# Mutating a nanobody against a Thoeris anti-defense 2-like protein

The target is a Thoeris anti-defense 2-like domain-containing protein.

Target sequence, possibly a single domain: MNFGKAIEKLKQGYKVKRAGWNGKGIFIALKKASKDEAMTHDYIYIDTTGLQTTNSDAPLDRVPWLASQTDMLSEDWELV

Starting nanobody, numbered sequentially like the target: EVQLVESGGGLVQAGGSLRLSCVASGITLEDRLVAWYRQPPGNERDWVATIYYGMISYADSVKGRFTVSRDNAKNTLYLQMNSLEPEDTATYYCWDLFEQIWGQGTLVTVSS

Co-folded model of the target and the binder:
């Protein structure tokens, strides 16, 4: 799917990834703002905590996601 | 094809400094989670530092001595190593999380 459709899926609560990411188990998701969190607006984050890797010291985290030109123009977005 | 190529390694005396480079091709480093690792002779690879956009973290053993930076125009990641110690002797690698690829490494030897 293209990036526009990927954004629609994120707003519906789905997790999405690019098929071209060789790092399996990573995805982006939308987090809705809530009173129990510091963030006052919805945001998109990348989750690397499920990365399938032979690198035992891989930096695994959840951080705010920034879309690149490459990501926005890609058509290989898919549901997780 | 995606490649990472490290350079800038060499022989240096304890207390000296070196700057390592990791040049990427086939990907743009700006939007990648990229990390430096090192492999001491006869040992496993150890994490050194990570950069993702402006978020940088360091292993405790190198904090205050090593600095990561990125030049997006040159598609290059740097590791500035100061106050080098003999235990910093290793082959240094860069690694990209999204591609799951390593560079070939650059050897740093710190002599007493």
């Amino acid at each position: 799917m293209n990036f526009g459709k990927a954004i629609e899926k994120l707003k519906q609560g789905y997790k999405v990834k690019r098929a071209g990411w060789n790092g399996k188990g990573i995805f982006i998701a939308l987090k809705k703002a809530s009173k129990d969190e510091a963030m006052t607006h919805d945001y998109i984050y990348i989750d690397t905590t499920g990365l399938q890797t032979t690198n035992s010291d891989a930096p695994l985290d959840r951080v705010p996601w920034l879309a690149s030109q490459t990501d926005m123009l890609s058509e290989d977005w898919e549901l997780v | 094809e995606v490649q990472l190529v490290e350079s800038g390694g060499g022989l240096v005396q304890a207390g000296g400094s070196l700057r390592l480079s990791c040049v990427a091709s086939g990907i743009t480093l700006e939007d990648r989670l990229v990390a430096w690792y090192r492999q001491p002779p006869g040992n496993e690879r150890d994490w050194v530092a990570t950069i993702y956009y402006g978020m940088i973290s360091y292993a405790d053993s190198v904090k205050g001595r090593f600095t990561v930076s990125r030049d997006n125009a040159k598609n290059t990641l740097y590791l500035q190593m100061n106050s080098l110690e003999p235990e910093d002797t290793a082959t240094y690698y860069c690694w990209d999380l999204f591609e799951q690829i390593w560079g070939q490494g650059t050897l740093v030897t710190v002599s007493s």

Every structure and every effect on binding described here comes from computation, not experiment.

## 1. Y52→M/Y53→M

If the binder's CDR2 loop carries Y52→M/Y53→M, it is predicted to bind more strongly. Y52 touches target I46 and V63, whereas M52 meets P59, D61 and V63. Y53 lies against target L66 and hydrogen-bonds to its backbone; M53 gives up that bond but reaches I46, V63, W65 and L66. Flexible methionines may fit this largely hydrophobic surface better than rigid rings. This mutant becomes the template, the design that subsequent mutations build on.

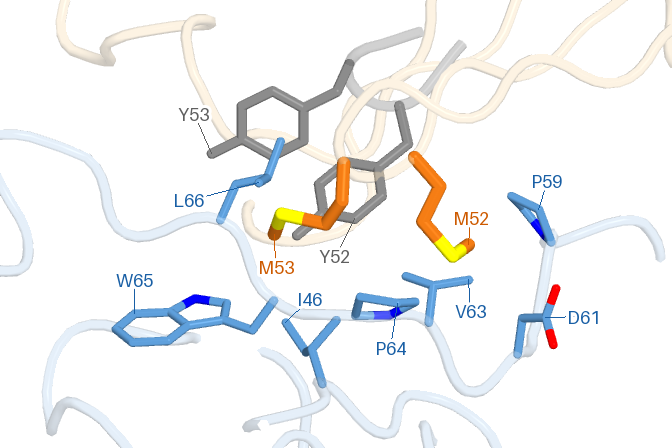
Y52→M/Y53→M near target I46, P59, D61, V63, W65 and L66, with old side chains gray, new ones orange and target residues blue. Only one of the repeated predictions is pictured each time, with dashes for its possible hydrogen bonds; a bond that most other predictions lack is treated as absent in the text.

## 2. E30→N/W95→I

With E30→N/W95→I, predicted binding weakens sharply, and the template stays. In the template, E30 in CDR1 touches target S68, and W95 in CDR3 spans N55, A58 and P59. The mutant cannot be placed reliably, but isoleucine plausibly covers too little of the surface under tryptophan's broad ring.

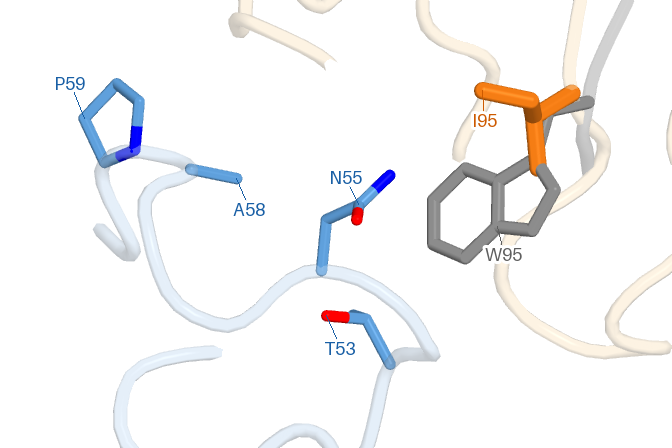
W95→I beside target T53, N55, A58 and P59.

## 3. L97→R/F98→M

Swapped into the template, L97→R/F98→M severely impairs modelled binding and is discarded. These CDR3 residues cover a mostly nonpolar patch of the target: L97 meets I26, T48 and L51, and F98 meets W21, I26 and I46. The new arrangement is uncertain, though burying arginine's charge here would probably be costly.

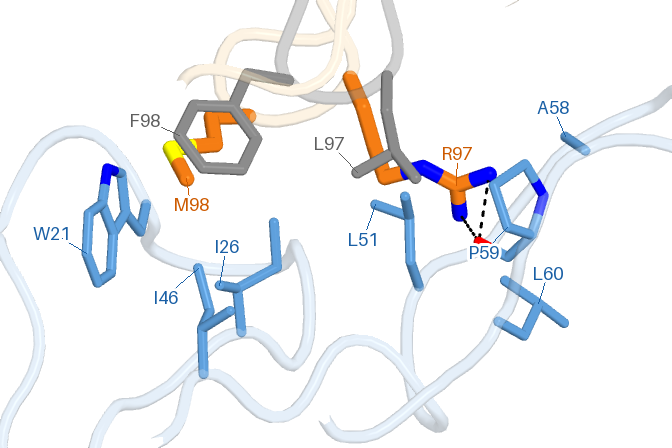
L97→R/F98→M among target W21, I26, I46, L51 and P59.

## 4. T50→I/F98→L

T50→I/F98→L lowers predicted affinity, so the template stands. Binder T50, in CDR2, rests against target P59, and F98 against W21, I26 and I46. Both replacements are hydrophobic, so shape may be the difficulty, but without a trustworthy model neither can be singled out.

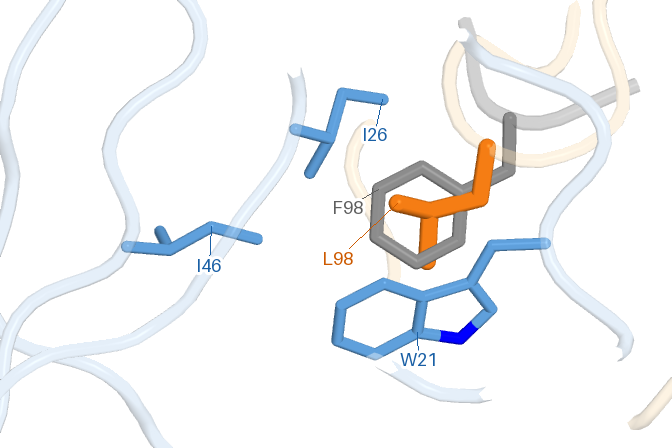
F98→L near target W21, I26 and I46.

## 5. L97→R/F98→K

With L97→R/F98→K, the binder is expected to grip the target far worse, and the pair is dropped. No dependable complex emerges. Two positive charges replace the side chains covering target W21, I26, I46 and L51, which offer nothing to compensate for stripping water from charged groups.

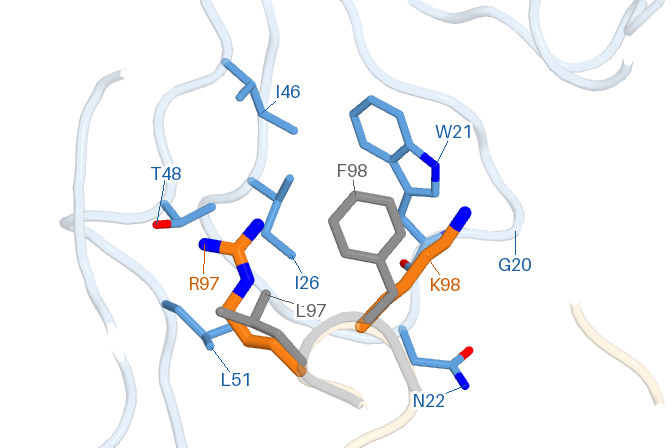
L97→R/F98→K laid onto the template's pose, near target W21, I26, I46, T48 and L51.

## 6. G54→A/F98→I

With G54→A/F98→I in place, the model suggests better binding. Binder position 54, in CDR2, only grazes target L66 before and after. I98 keeps phenylalanine's contact with target W21, loses I26 and I46, and makes a backbone hydrogen bond with G23. Binder E30 and Q100 also lose their respective links to target S68 and Q52. These contacts do not explain the gain, but both mutations enter the template.

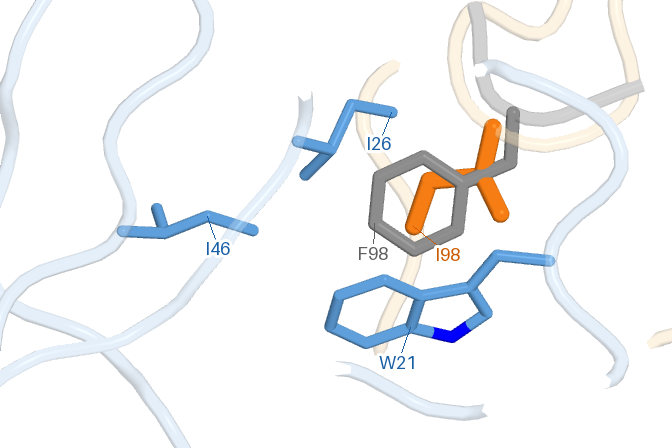
F98→I beside target W21, I26 and I46.

## 7. T28→D/R32→L/L33→D

If CDR1 is changed by T28→D/R32→L/L33→D, the binder is predicted to bind much less strongly; the template is kept. Binder T28 skims target T70, R32 has no stable partner, and L33 just reaches I46 and T48. The mutant's position is unresolved. Aspartate may sit poorly near hydrophobic I46, or the loop may change shape.

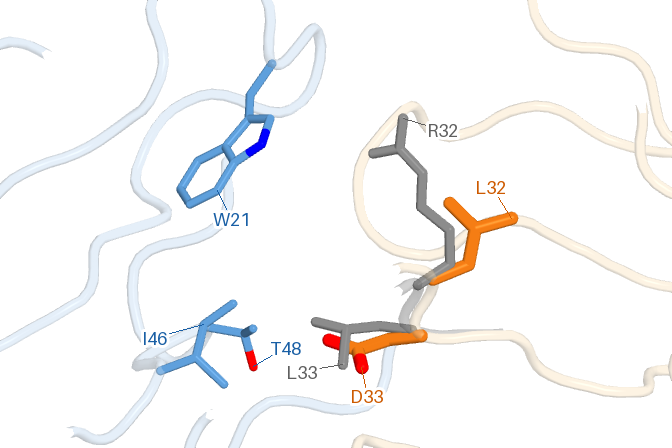
L33→D/R32→L laid onto the template's pose, near target W21, I46 and T48.

## 8. T28→D/L33→M

With T28→D/L33→M, predicted binding holds about steady, and the template is unchanged. D28 remains marginal to target T70, while M33 makes fuller contact with I46 and T48 than leucine does, with no net benefit. Since D28 is tolerated here, the previous loss more likely involves R32→L or L33→D.

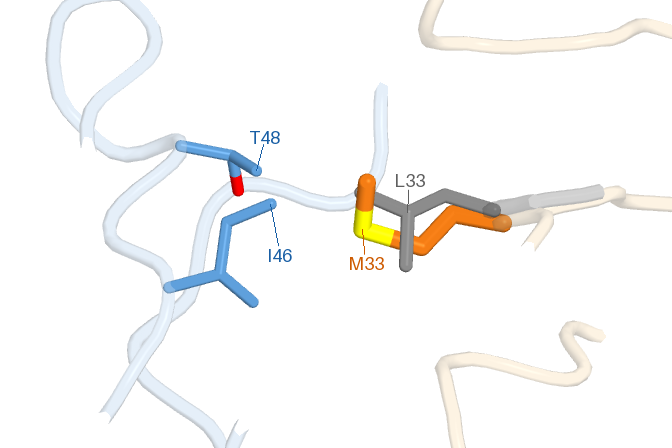
L33→M against target I46 and T48.

## 9. M52→L/I98→E

Introduced into the template, M52→L/I98→E greatly reduces computed affinity and is set aside. Binder M52 contacts target P59, D61 and V63, and I98 leans on W21. The modelled complex is unreliable, but a carboxylate at this hydrophobic contact looks more disruptive than exchanging methionine for leucine.

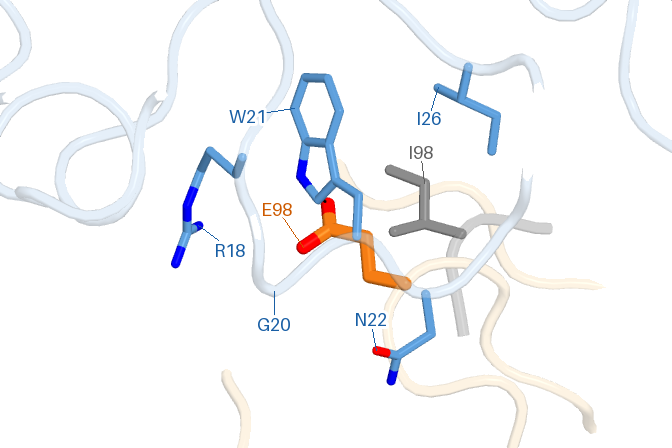
I98→E near target R18, W21, N22 and I26.

## 10. D31→I/T50→R/L97→R

D31→I/T50→R/L97→R badly impairs predicted binding and is not kept. Isoleucine cannot reproduce the side-chain hydrogen bonding available to binder D31, which bonds to target S68, although it removes a negative charge near D71. Both arginines replace residues touching target P59 and may be too long and polar there. With no convincing placement, the causes remain entangled.

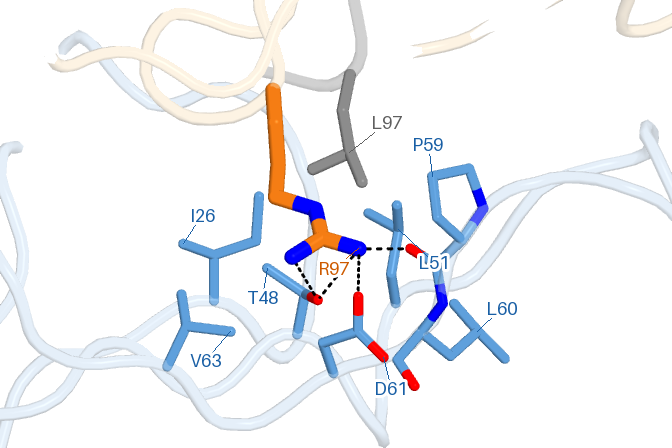
L97→R near target I26, T48, L51 and P59.

## 11. L97→Q/E99→R

With L97→Q/E99→R, the binder's predicted grip is far worse, so the template remains. Binder E99 hydrogen-bonds to target N22 through its backbone, which arginine could in principle also do. The mutant's geometry is uncertain, but even an uncharged polar group may be a poor substitute for L97 among target I26, T48, L51 and P59.

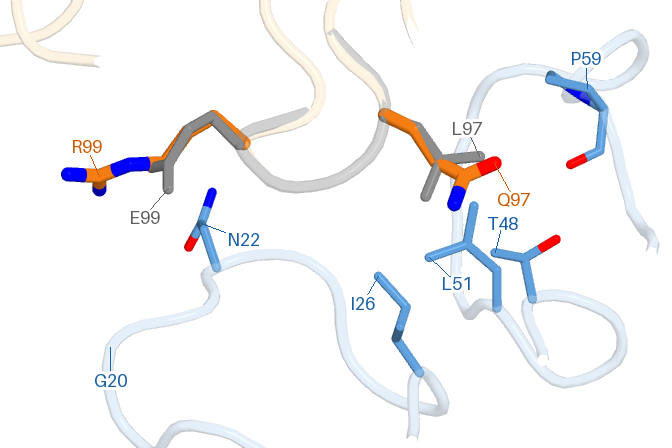
L97→Q/E99→R laid onto the template's pose, near target N22, I26, T48, L51 and P59.

## 12. M52→K/L97→I

With M52→K/L97→I in place, the model points to much weaker binding. K52 still touches target D61 and V63, adding a salt bridge to D61 and a hydrogen bond to the P59 backbone. I97, however, keeps only P59, losing target I26, T48 and L51, and binder M53, W95 and E99 also shed contacts. Isoleucine branches closer to the backbone than leucine, which may limit its reach. The new salt bridge is not enough, and the template stays.

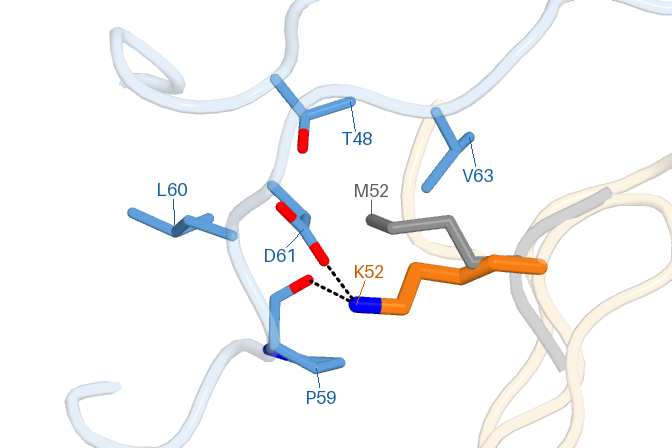
M52→K beside target P59, D61 and V63.

## 13. M52→F/M53→H/E99→H

If the binder takes M52→F/M53→H/E99→H, it is expected to bind far less strongly, and the mutant is dropped. Rings replace both methionines around target V63, and another replaces E99 beside N22. Lost flexibility in CDR2 would fit the first mutant's result, though no reliable structure supports that reading.

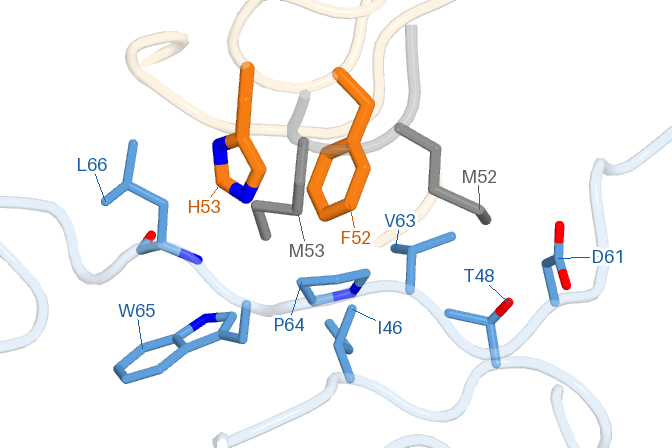
M53→H/M52→F near target I46, D61, V63, W65 and L66.

## 14. M53→W/Q100→T

With M53→W/Q100→T, modelled binding weakens. W53 retains target L66 but loses I46, V63 and W65, while binder M52 and M55 let go of target D61 and V63, respectively. In CDR3, T100 still touches target L51 and trades glutamine's hydrogen bond to T53 for one to N22. Binder Y37 and I98 gain some contact, but the bulky ring seems to unseat CDR2. The template is retained.

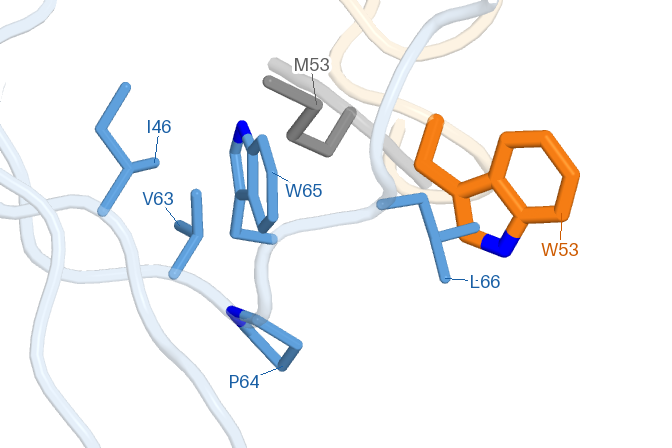
M53→W near target I46, V63, W65 and L66.

## 15. M55→L/W95→H

Swapped into the template, M55→L/W95→H causes a large predicted loss of binding and is rejected. Binder M55, in CDR2, touches target V63, and W95 covers N55, A58 and P59. The mutant has no well-defined placement. Like isoleucine, histidine may be too small to stand in for tryptophan.

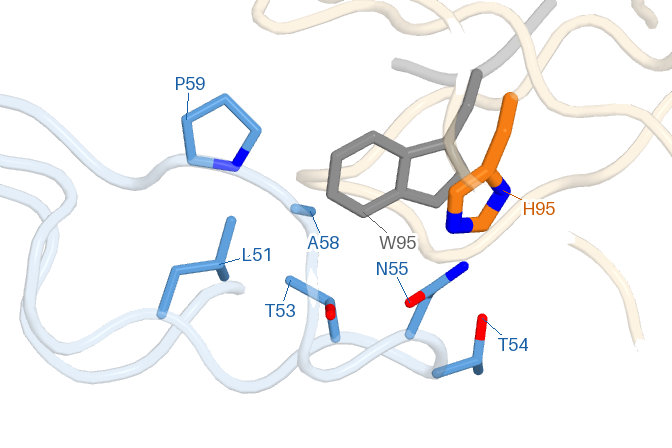
W95→H beside target N55, A58 and P59.

## 16. M53→R/I98→F

M53→R/I98→F sharply lowers expected affinity, leaving the template in place. Phenylalanine at 98, beside target W21, is accommodated in the earlier templates. Although the new contacts are uncertain, suspicion therefore falls on arginine, which brings charge to M53's site among target I46, V63, W65 and L66.

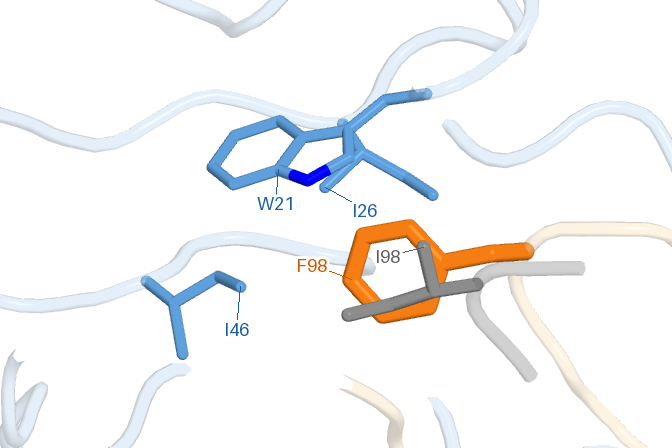
I98→F near target W21, I26 and I46.

## 17. E30→D/R32→Q/L33→I

With E30→D/R32→Q/L33→I, the binder is predicted to grip the target better. E30 has no stable partner in the template, but the shorter D30 touches target S68 and hydrogen-bonds to both the side chain and backbone of T70, in a helix. Binder position 32 stays unengaged, and I33 brushes target P59 as well as I46 and T48. Binder D31 gains a salt bridge with target R18 and contact with T70, while E99 loses its bond to N22. The new polar network plausibly explains the gain, though no mutation is tested alone. All three are kept.

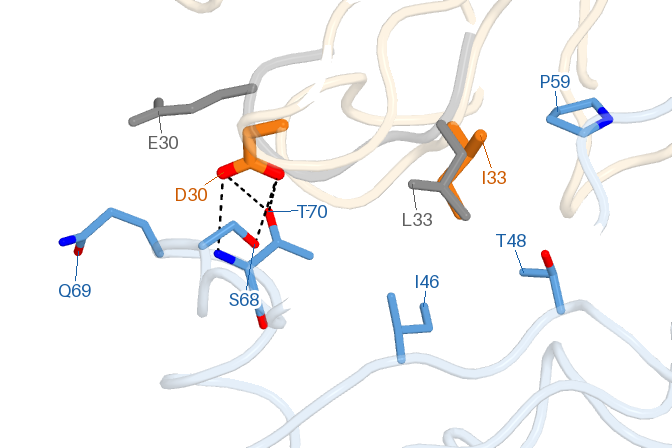
E30→D/L33→I near target I46, T48, P59, S68 and T70.

## The final design

Mutant 17 is the best overall, combining E30→D/R32→Q/L33→I/Y52→M/Y53→M/G54→A/F98→I. Its interface is modelled with confidence, and its predicted binding is far better than the starting nanobody's.

Final sequence: EVQLVESGGGLVQAGGSLRLSCVASGITLDDQIVAWYRQPPGNERDWVATIMMAMISYADSVKGRFTVSRDNAKNTLYLQMNSLEPEDTATYYCWDLIEQIWGQGTLVTVSS

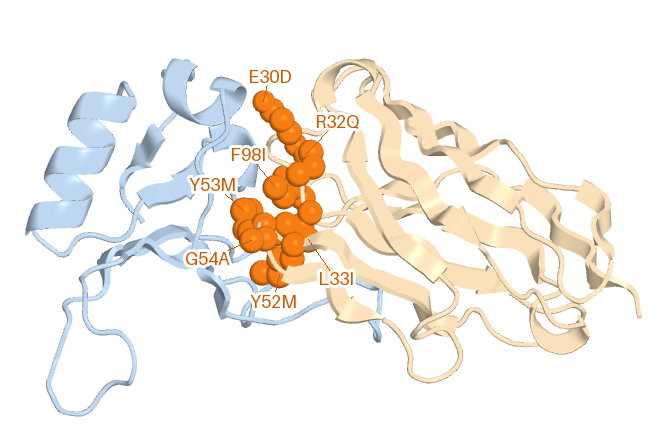
The final complex, with the target pale blue, the binder pale orange and side chains that differ from the start as orange spheres.

## What this target wants

The predictions favor well-fitted hydrophobic side chains bordered by polar contacts. In CDR3, that means tryptophan at 95 over target N55 and A58, leucine at 97 against I26, T48, L51 and P59, and a nonpolar residue at 98, preferably isoleucine, beside W21. In CDR2, they favor flexible methionines at 52, 53 and 55 around target V63, with compact T50 against P59.

At the edges, binder D30 and D31 suit target T70 and R18. Binder Q100 hydrogen-bonds to target T53, while framework Y37 bonds to N55 and the D57 backbone, and framework W102 also rests against N55.

The predictions argue against charge at binder positions 33, 52, 53, 97 and 98, rings at 52 and 53, smaller residues at 95, and replacing L97, even with isoleucine. Because every mutant combines several mutations, these preferences are inferred from patterns across the series.